Designing a minibinder for a Ruminococcus protein

The target is the putative Se/S carrier protein-like domain-containing protein from Ruminococcus, or possibly one domain of it.

Target sequence: MTTTIAMPSLTHAMKGQKVLQAAGYHTQVHKTKQGNAQGCGYSLQVQAGAASVLRLLEQSAVPFLSYTEE

Starting binder sequence: SMYLRTLDKILAYAHAATGLSAKEMSRKLATMGRILRKYAGREDELIAVIKKYAKDPQMKDFIIYQAKENGLDKLAARVRAL

The predicted pose of the binder on its target:
């Protein structure tokens, strides 16, 4: 199960990655083709279901834009 | 210098963002922090490497954040002014 999370910035993606790594999740940060006028977007891909991942990001005050779960 | 070349490679790696693993990024950020602290008081040399990446607003913000995380408020202010 994989959750892909759209992040507001590279900095927020890396903060989320650090938080999730500390909790034992396997993560990657990717640029996405969906960018705004200031450049590419960023996503955080996590090898886990969304519920626990998003709860942890919220508890750690790491903002995110949206997510998809596969 | 070897340190400044290493800083350039780390910034290029972050800029490319092609599947950055948490483990590799943690190591590179730790190395970057050590380099930034080593060059405290020598900000001109750091700026010479940083400024090409700071043209991208996402990289500019990222570099400012890393400077502040390493206690380098003077560097952070100079990068913000670029």
């Amino acid at each position: 199960m994989t959750t892909t999370i759209a992040m507001p910035s590279l900095t927020h993606a890396m903060k989320g990655q650090k938080v999730l790594q500390a909790a034992g999740y396997h993560t990657q940060v990717h640029k996405t083709k969906q960018g705004n006028a200031q450049g590419c977007g960023y996503s955080l891909q996590v090898q886990a279901g969304a519920a626990s991942v998003l709860r942890l990001l919220e508890q750690s005050a790491v903002p995110f834009l949206s997510y998809t779960e596969e | 210098s070897m340190y400044l070349r290493t800083l350039d490679k780390i910034l290029a790696y972050a800029h490319a963002a092609t599947g950055l693993s948490a483990k590799e990024m943690s190591r590179k950020l730790a190395t970057m922090g050590r380099i930034l602290r080593k060059y405290a008081g020598r900000e001109d040399e750091l700026i010479a490497v940083i400024k090409k990446y700071a043209k991208d607003p996402q990289m500019k913000d990222f570099i400012i954040y890393q400077a502040k995380e390493n206690g380098l408020d003077k560097l952070a202010a100079r990068v913000r002014a670029l």

All structures and effects described here come from computation, and none from experiment.

Step 1. What would you expect A17I, in the loop after the binder's first helix, to do to binding strength, if anything?

Prediction: Probably weaken it. Isoleucine puts a bulky, branched side chain in place of a methyl group, which may crowd the loop. Neither design can be placed reliably on the target, so that reason is tentative. The starting design remains the current lead.

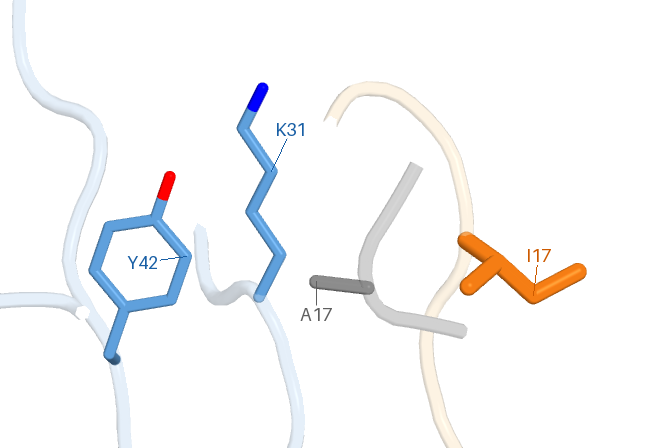
A17I is shown with target K31 and Y42, with the old side chain gray, the new one orange and target residues blue. Here and below, any dashes link polar atoms that lie close in one sampled model; some don't hold up in repeat predictions, and the text doesn't count them.

Step 2. Is the A22P variant, changed in helix 2, a stronger or weaker binder than the current lead?

Prediction: Weaker. Proline restricts the backbone and lacks an amide hydrogen, which might disturb this helix, though there are no dependable contacts to check. Alanine stays.

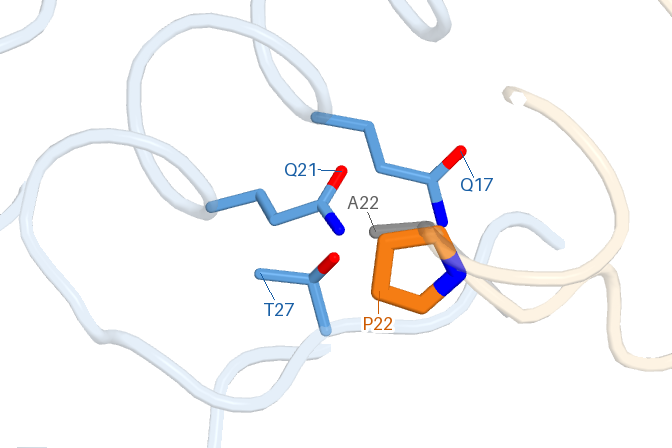
A22P is shown with target Q17, Q21 and T27.

Step 3. Is binding lost with D61T, in helix 4?

Prediction: Yes, binding declines. Threonine removes a negative charge and branches close to the backbone, a shape that helices tend to disfavor. Either could matter, but the binding geometry is still uncertain. The mutation is dropped.

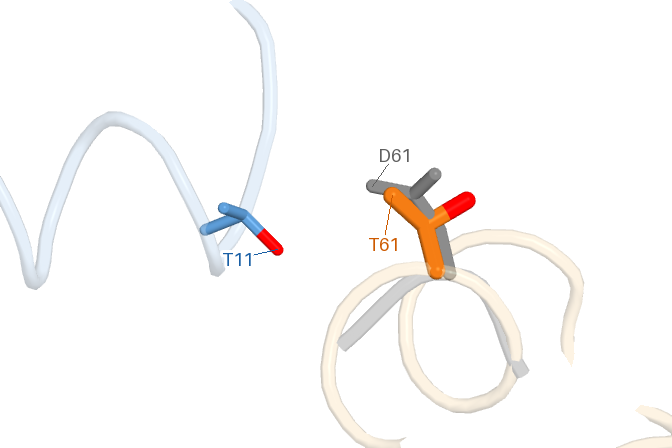
D61T is shown with target T11.

Step 4. Is the binder worse than the current lead after K23L, in helix 2?

Prediction: No, it binds about the same. Trading a positive charge for a hydrophobic side chain leaves the binder's placement unresolved, and lysine is retained.

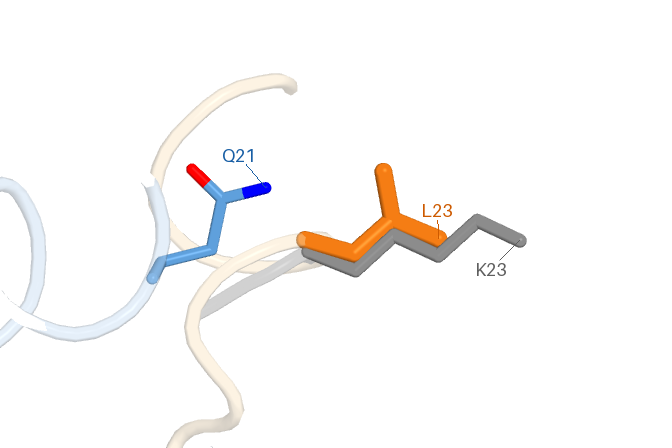
K23L is shown with target Q21.

Step 5. Which better describes the loop variant L20A: a stronger binder than the current lead, or a weaker one?

Prediction: A weaker one. Alanine gives up most of leucine's hydrophobic surface, perhaps costing packing within the binder or against the target. The models are too uncertain to say which, and leucine stays.

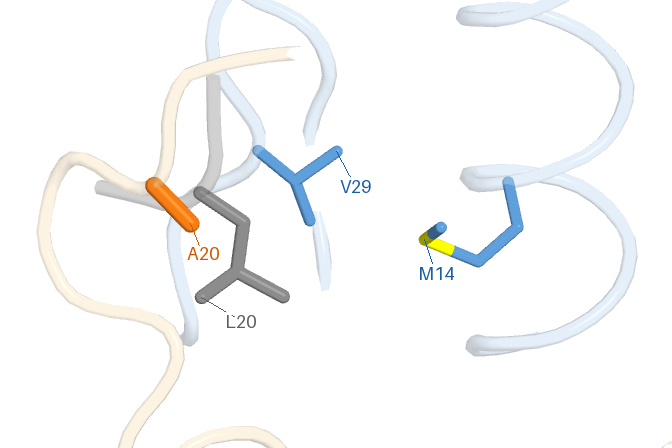
L20A is shown with target M14 and V29.

Step 6. How does binding shift, if at all, with M25Y in helix 2?

Prediction: It shifts downward. A rigid aromatic ring may fit less easily than flexible methionine, although no trustworthy contacts support that inference. Methionine is kept.

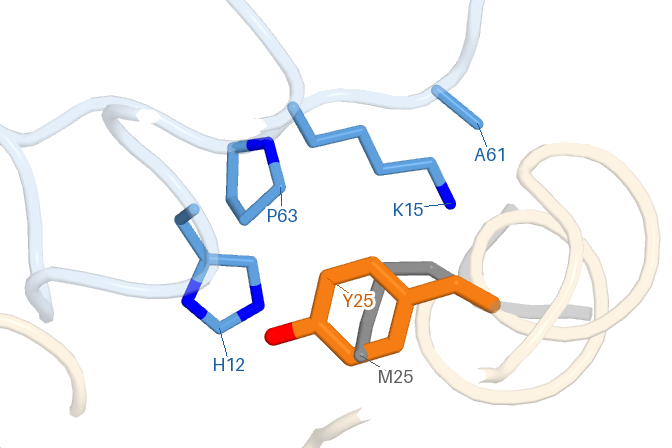
M25Y is shown with target H12, K15, A61 and P63, with the old binder overlaid on the new pose.

Step 7. What would you expect F62A, in helix 4, to do to binding?

Prediction: Probably weaken it. Removing the ring plausibly leaves a gap in hydrophobic packing, but without a settled binding position the gap cannot be located. Phenylalanine remains.

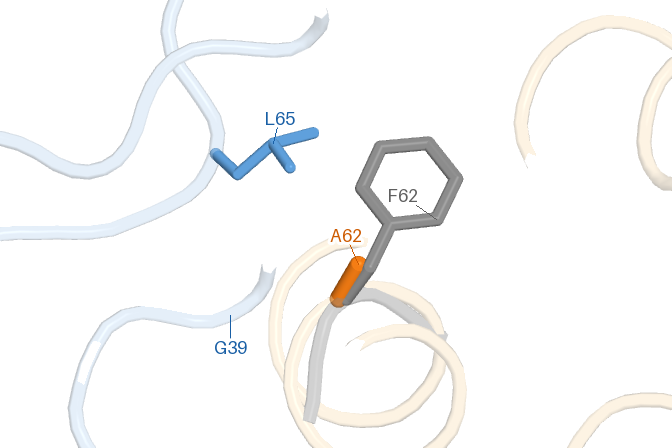
F62A is shown with target G39 and L65, with the old binder overlaid on the new pose.

Step 8. Do A16L in helix 1, A22K in helix 2 and Y65F in helix 4 together make a stronger or weaker binder?

Prediction: Weaker. The mutations respectively add hydrophobic bulk, introduce a charge and remove a hydroxyl. No reliable contacts explain the result, and no single mutation can be blamed. All three are discarded.

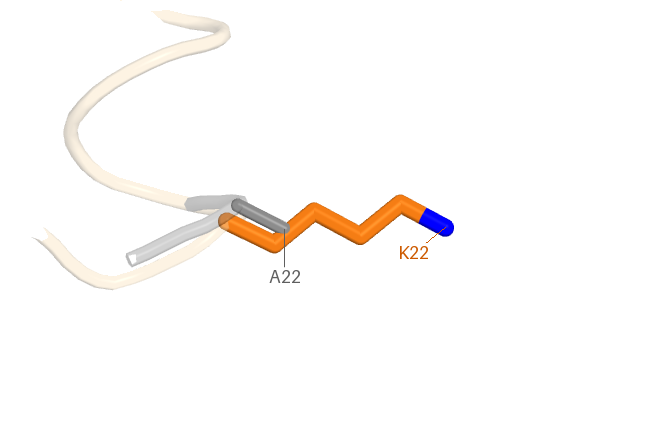
A22K is shown with the old binder overlaid on the new pose and no target residue near enough to draw.

Step 9. Is binding lost with Q58N, in helix 4?

Prediction: No, it is gained. The binder now has a credible position on the target, where its N58 hydrogen-bonds to the backbone of target L10 and rests against target Y42. Asparagine carries the same amide as glutamine on a side chain one carbon shorter, which may be the reach that suits this site. The variant becomes the current lead.

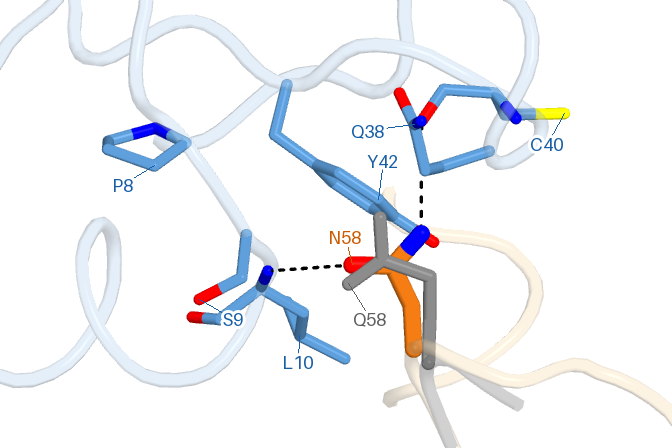
Q58N is shown with target P8, S9, L10, Q38, C40 and Y42.

Step 10. Is the binder worse than the current lead after the loop mutation A17V?

Prediction: Yes, it binds far worse. Binder A17 makes a backbone-to-backbone hydrogen bond with target K31 and nestles against target K31 and Y42. With valine, the complex is no longer well defined. Valine and the isoleucine of step 1 both branch beside the backbone, suggesting that bulk here keeps the two chains apart. The lead is unchanged.

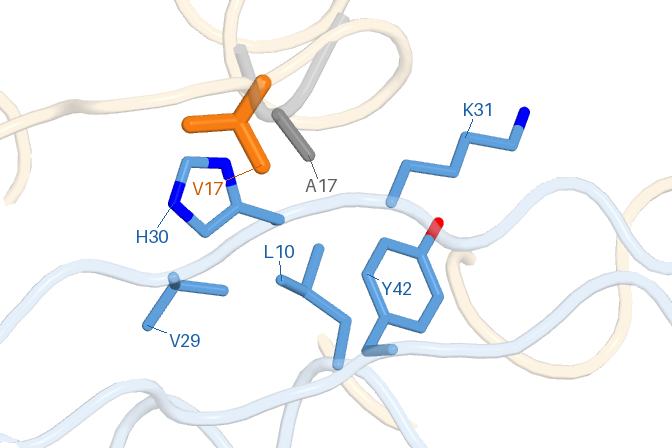
A17V is shown with target L10, V29, H30, K31 and Y42.

Step 11. Which better describes a variant with A14L and A16K in helix 1, A17G in the loop and D61E in helix 4: stronger or weaker?

Prediction: A stronger binder. Binder A14 only grazes target L10 and M14, whereas L14 hydrogen-bonds through its backbone to target Y42. Binder G17 gives up alanine's packing but keeps the backbone bond with target K31, which position 16 brushes both before and after. At binder position 61, a hydrogen bond to target T11 fades to a light touch.

Elsewhere, binder M25 gains packing against target V29, binder L29 meets target M14, and binder D56 forms a salt bridge with target K31. Glycine may let the loop settle closer, but the credit cannot be divided. All four mutations are carried forward.

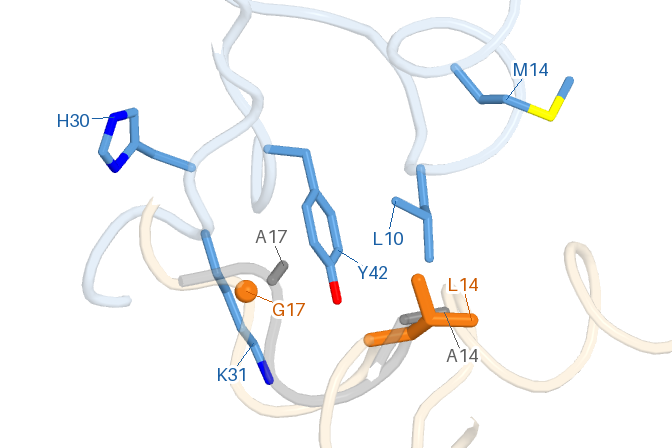
A17G and A14L are shown with target L10, M14, H30, K31 and Y42.

Step 12. How does binding shift, if at all, with L20P and S21G in the loop, A22G in helix 2 and Y65D in helix 4?

Prediction: It shifts sharply downward, and the binder has no clear placement. In the lead, binder L20 uses its backbone to hydrogen-bond with target Q17 and the backbone of target V29, while also packing against V29. Binder S21 skims target Q17 and T27, binder A22 sits against target Q17 and Q21, and binder Y65 lies on target T11 and K15.

Proline cannot donate a backbone hydrogen bond, glycines loosen the chain, and aspartate lacks tyrosine's broad surface. Any of these could contribute, and the set is dropped.

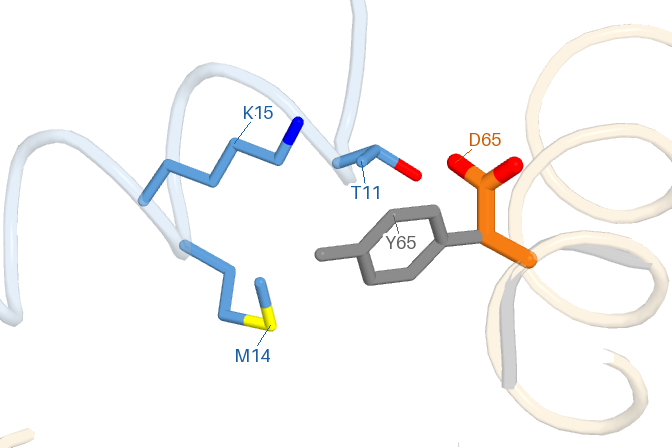
Y65D is shown with target T11, M14 and K15, with the variant overlaid on the earlier design's pose.

Step 13. What would you expect L29Q, in helix 2, to do to binding?

Prediction: Probably strengthen it. Like leucine, glutamine packs against target M14, so the contacts at this step do not explain the gain. Its polar tip may be better suited to a spot near target K18. L29Q joins the current lead.

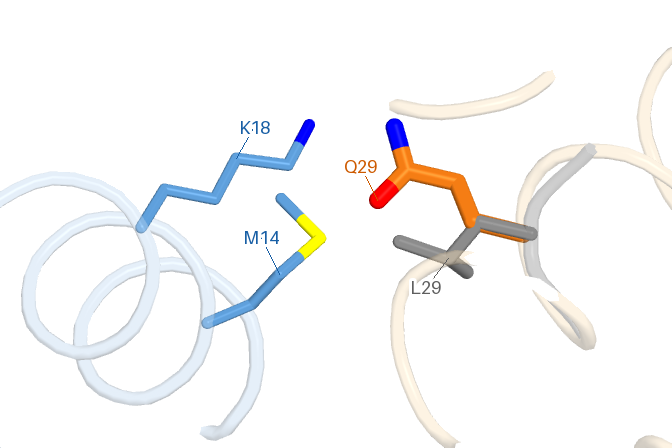
L29Q is shown with target M14 and K18.

Step 14. Is a variant with Y13K in helix 1, R42K in a loop and K55E in helix 3 stronger or weaker than the current lead?

Prediction: Stronger. None of these binder positions touches the target consistently, before or after, so direct contacts offer no explanation. The altered surface charges may act indirectly. All three mutations are kept.

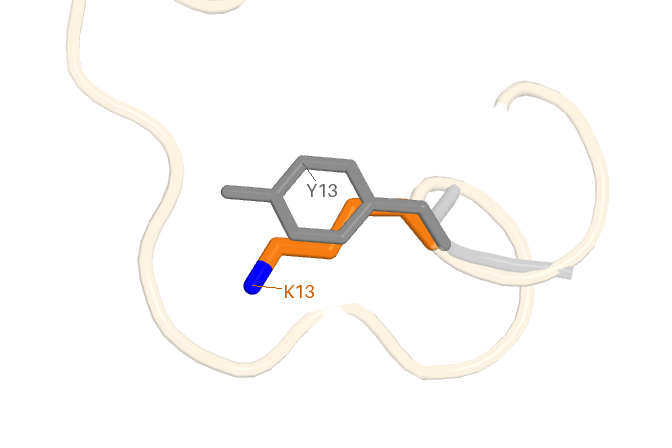
Y13K is shown with no target residue near enough to draw.

Step 15. Is binding lost with T31S, in helix 2?

Prediction: No, it is preserved at about the same level. Serine keeps the hydroxyl and sheds a methyl group, and neither residue makes lasting contact with the target. The lead retains threonine.

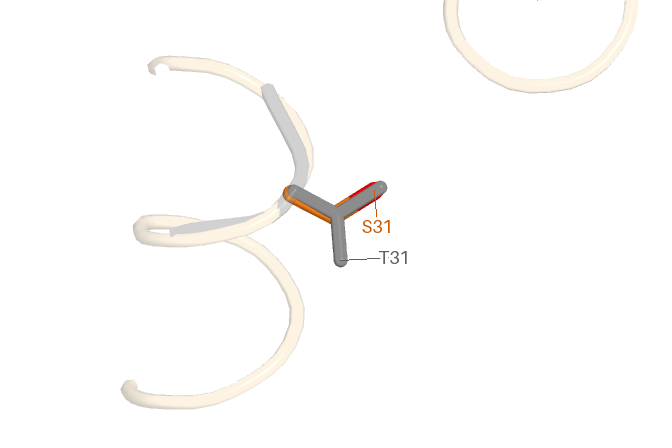
T31S is shown with no target residue in drawing range.

Step 16. Is the binder worse than the current lead after H15D in helix 1, G17Q and L20M in the loop, and Q66W in helix 4?

Prediction: Yes, it binds far worse. Binder D15 keeps its backbone bond to target K31 and replaces histidine's other hydrogen bond with a salt bridge, while binder M20 preserves the backbone bonds to target Q17 and V29. Glutamine at binder position 17, however, loses the backbone bond with target K31 and only brushes target V29, H30, K31 and Y42. Binder Q66 grazes target M14, whereas W66 finds no regular partner.

Three more contacts disappear: binder L14 with target Y42, binder F62 with target T11, and binder Y65 with target M14. Crowding at position 17 would fit steps 1 and 10, although this variant does not isolate it. None of the mutations is kept.

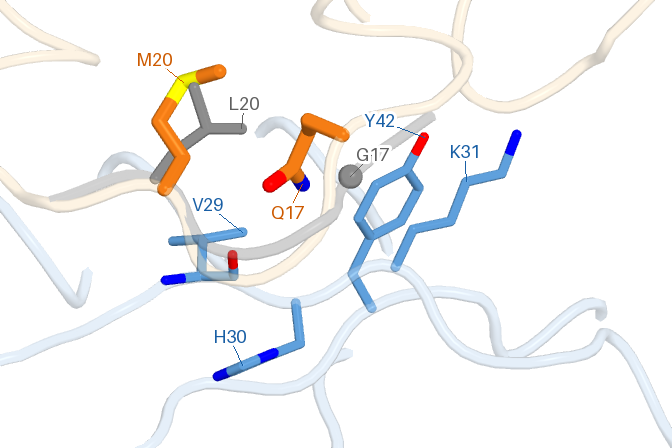
G17Q and L20M are shown with target V29, H30, K31 and Y42.

The best design overall is the lead from step 14, carrying Y13K, A14L, A16K, A17G, L29Q, R42K, K55E, Q58N and D61E. It is predicted to bind far better than the start, with a confidently modelled interface.

Final sequence: SMYLRTLDKILAKLHKGTGLSAKEMSRKQATMGRILRKYAGKEDELIAVIKKYAEDPNMKEFIIYQAKENGLDKLAARVRAL

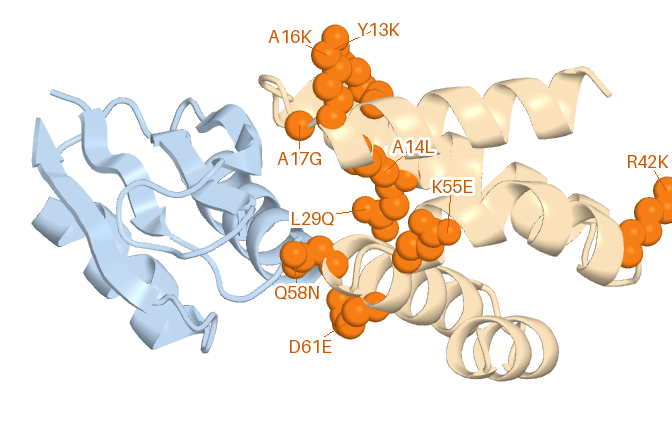
The final complex shows the target in pale blue and the binder in pale orange, with side chains that differ from the start as orange spheres.

For this target, the predictions favor a binder loop that pairs its backbone with the target's strand: binder G17 with target K31, and binder G19 and L20 with target V29. Polar contacts surround this pairing. Binder H15 and the acidic D56 hold target K31, the backbone of binder L14 bonds to target Y42, and the short amide of binder N58 reaches the backbone of target L10.

Along the target's helix, they favor hydrophobic cover around target M14, supplied by the binder's flexible M25 and aromatic F62 and Y65, with the small binder A22 against target Q17 and Q21. Polar side chains complete the patch: in the final model, binder Q29 packs against target M14 and hydrogen-bonds to target K18, and binder E61 hydrogen-bonds to target T11.

Above all, the predictions argue against side chains larger than alanine at binder position 17. They also disfavor trimming L20 or F62 to alanine, and placing proline at 22, tyrosine at 25 or threonine at 61, though those results come from designs whose position on the target is uncertain.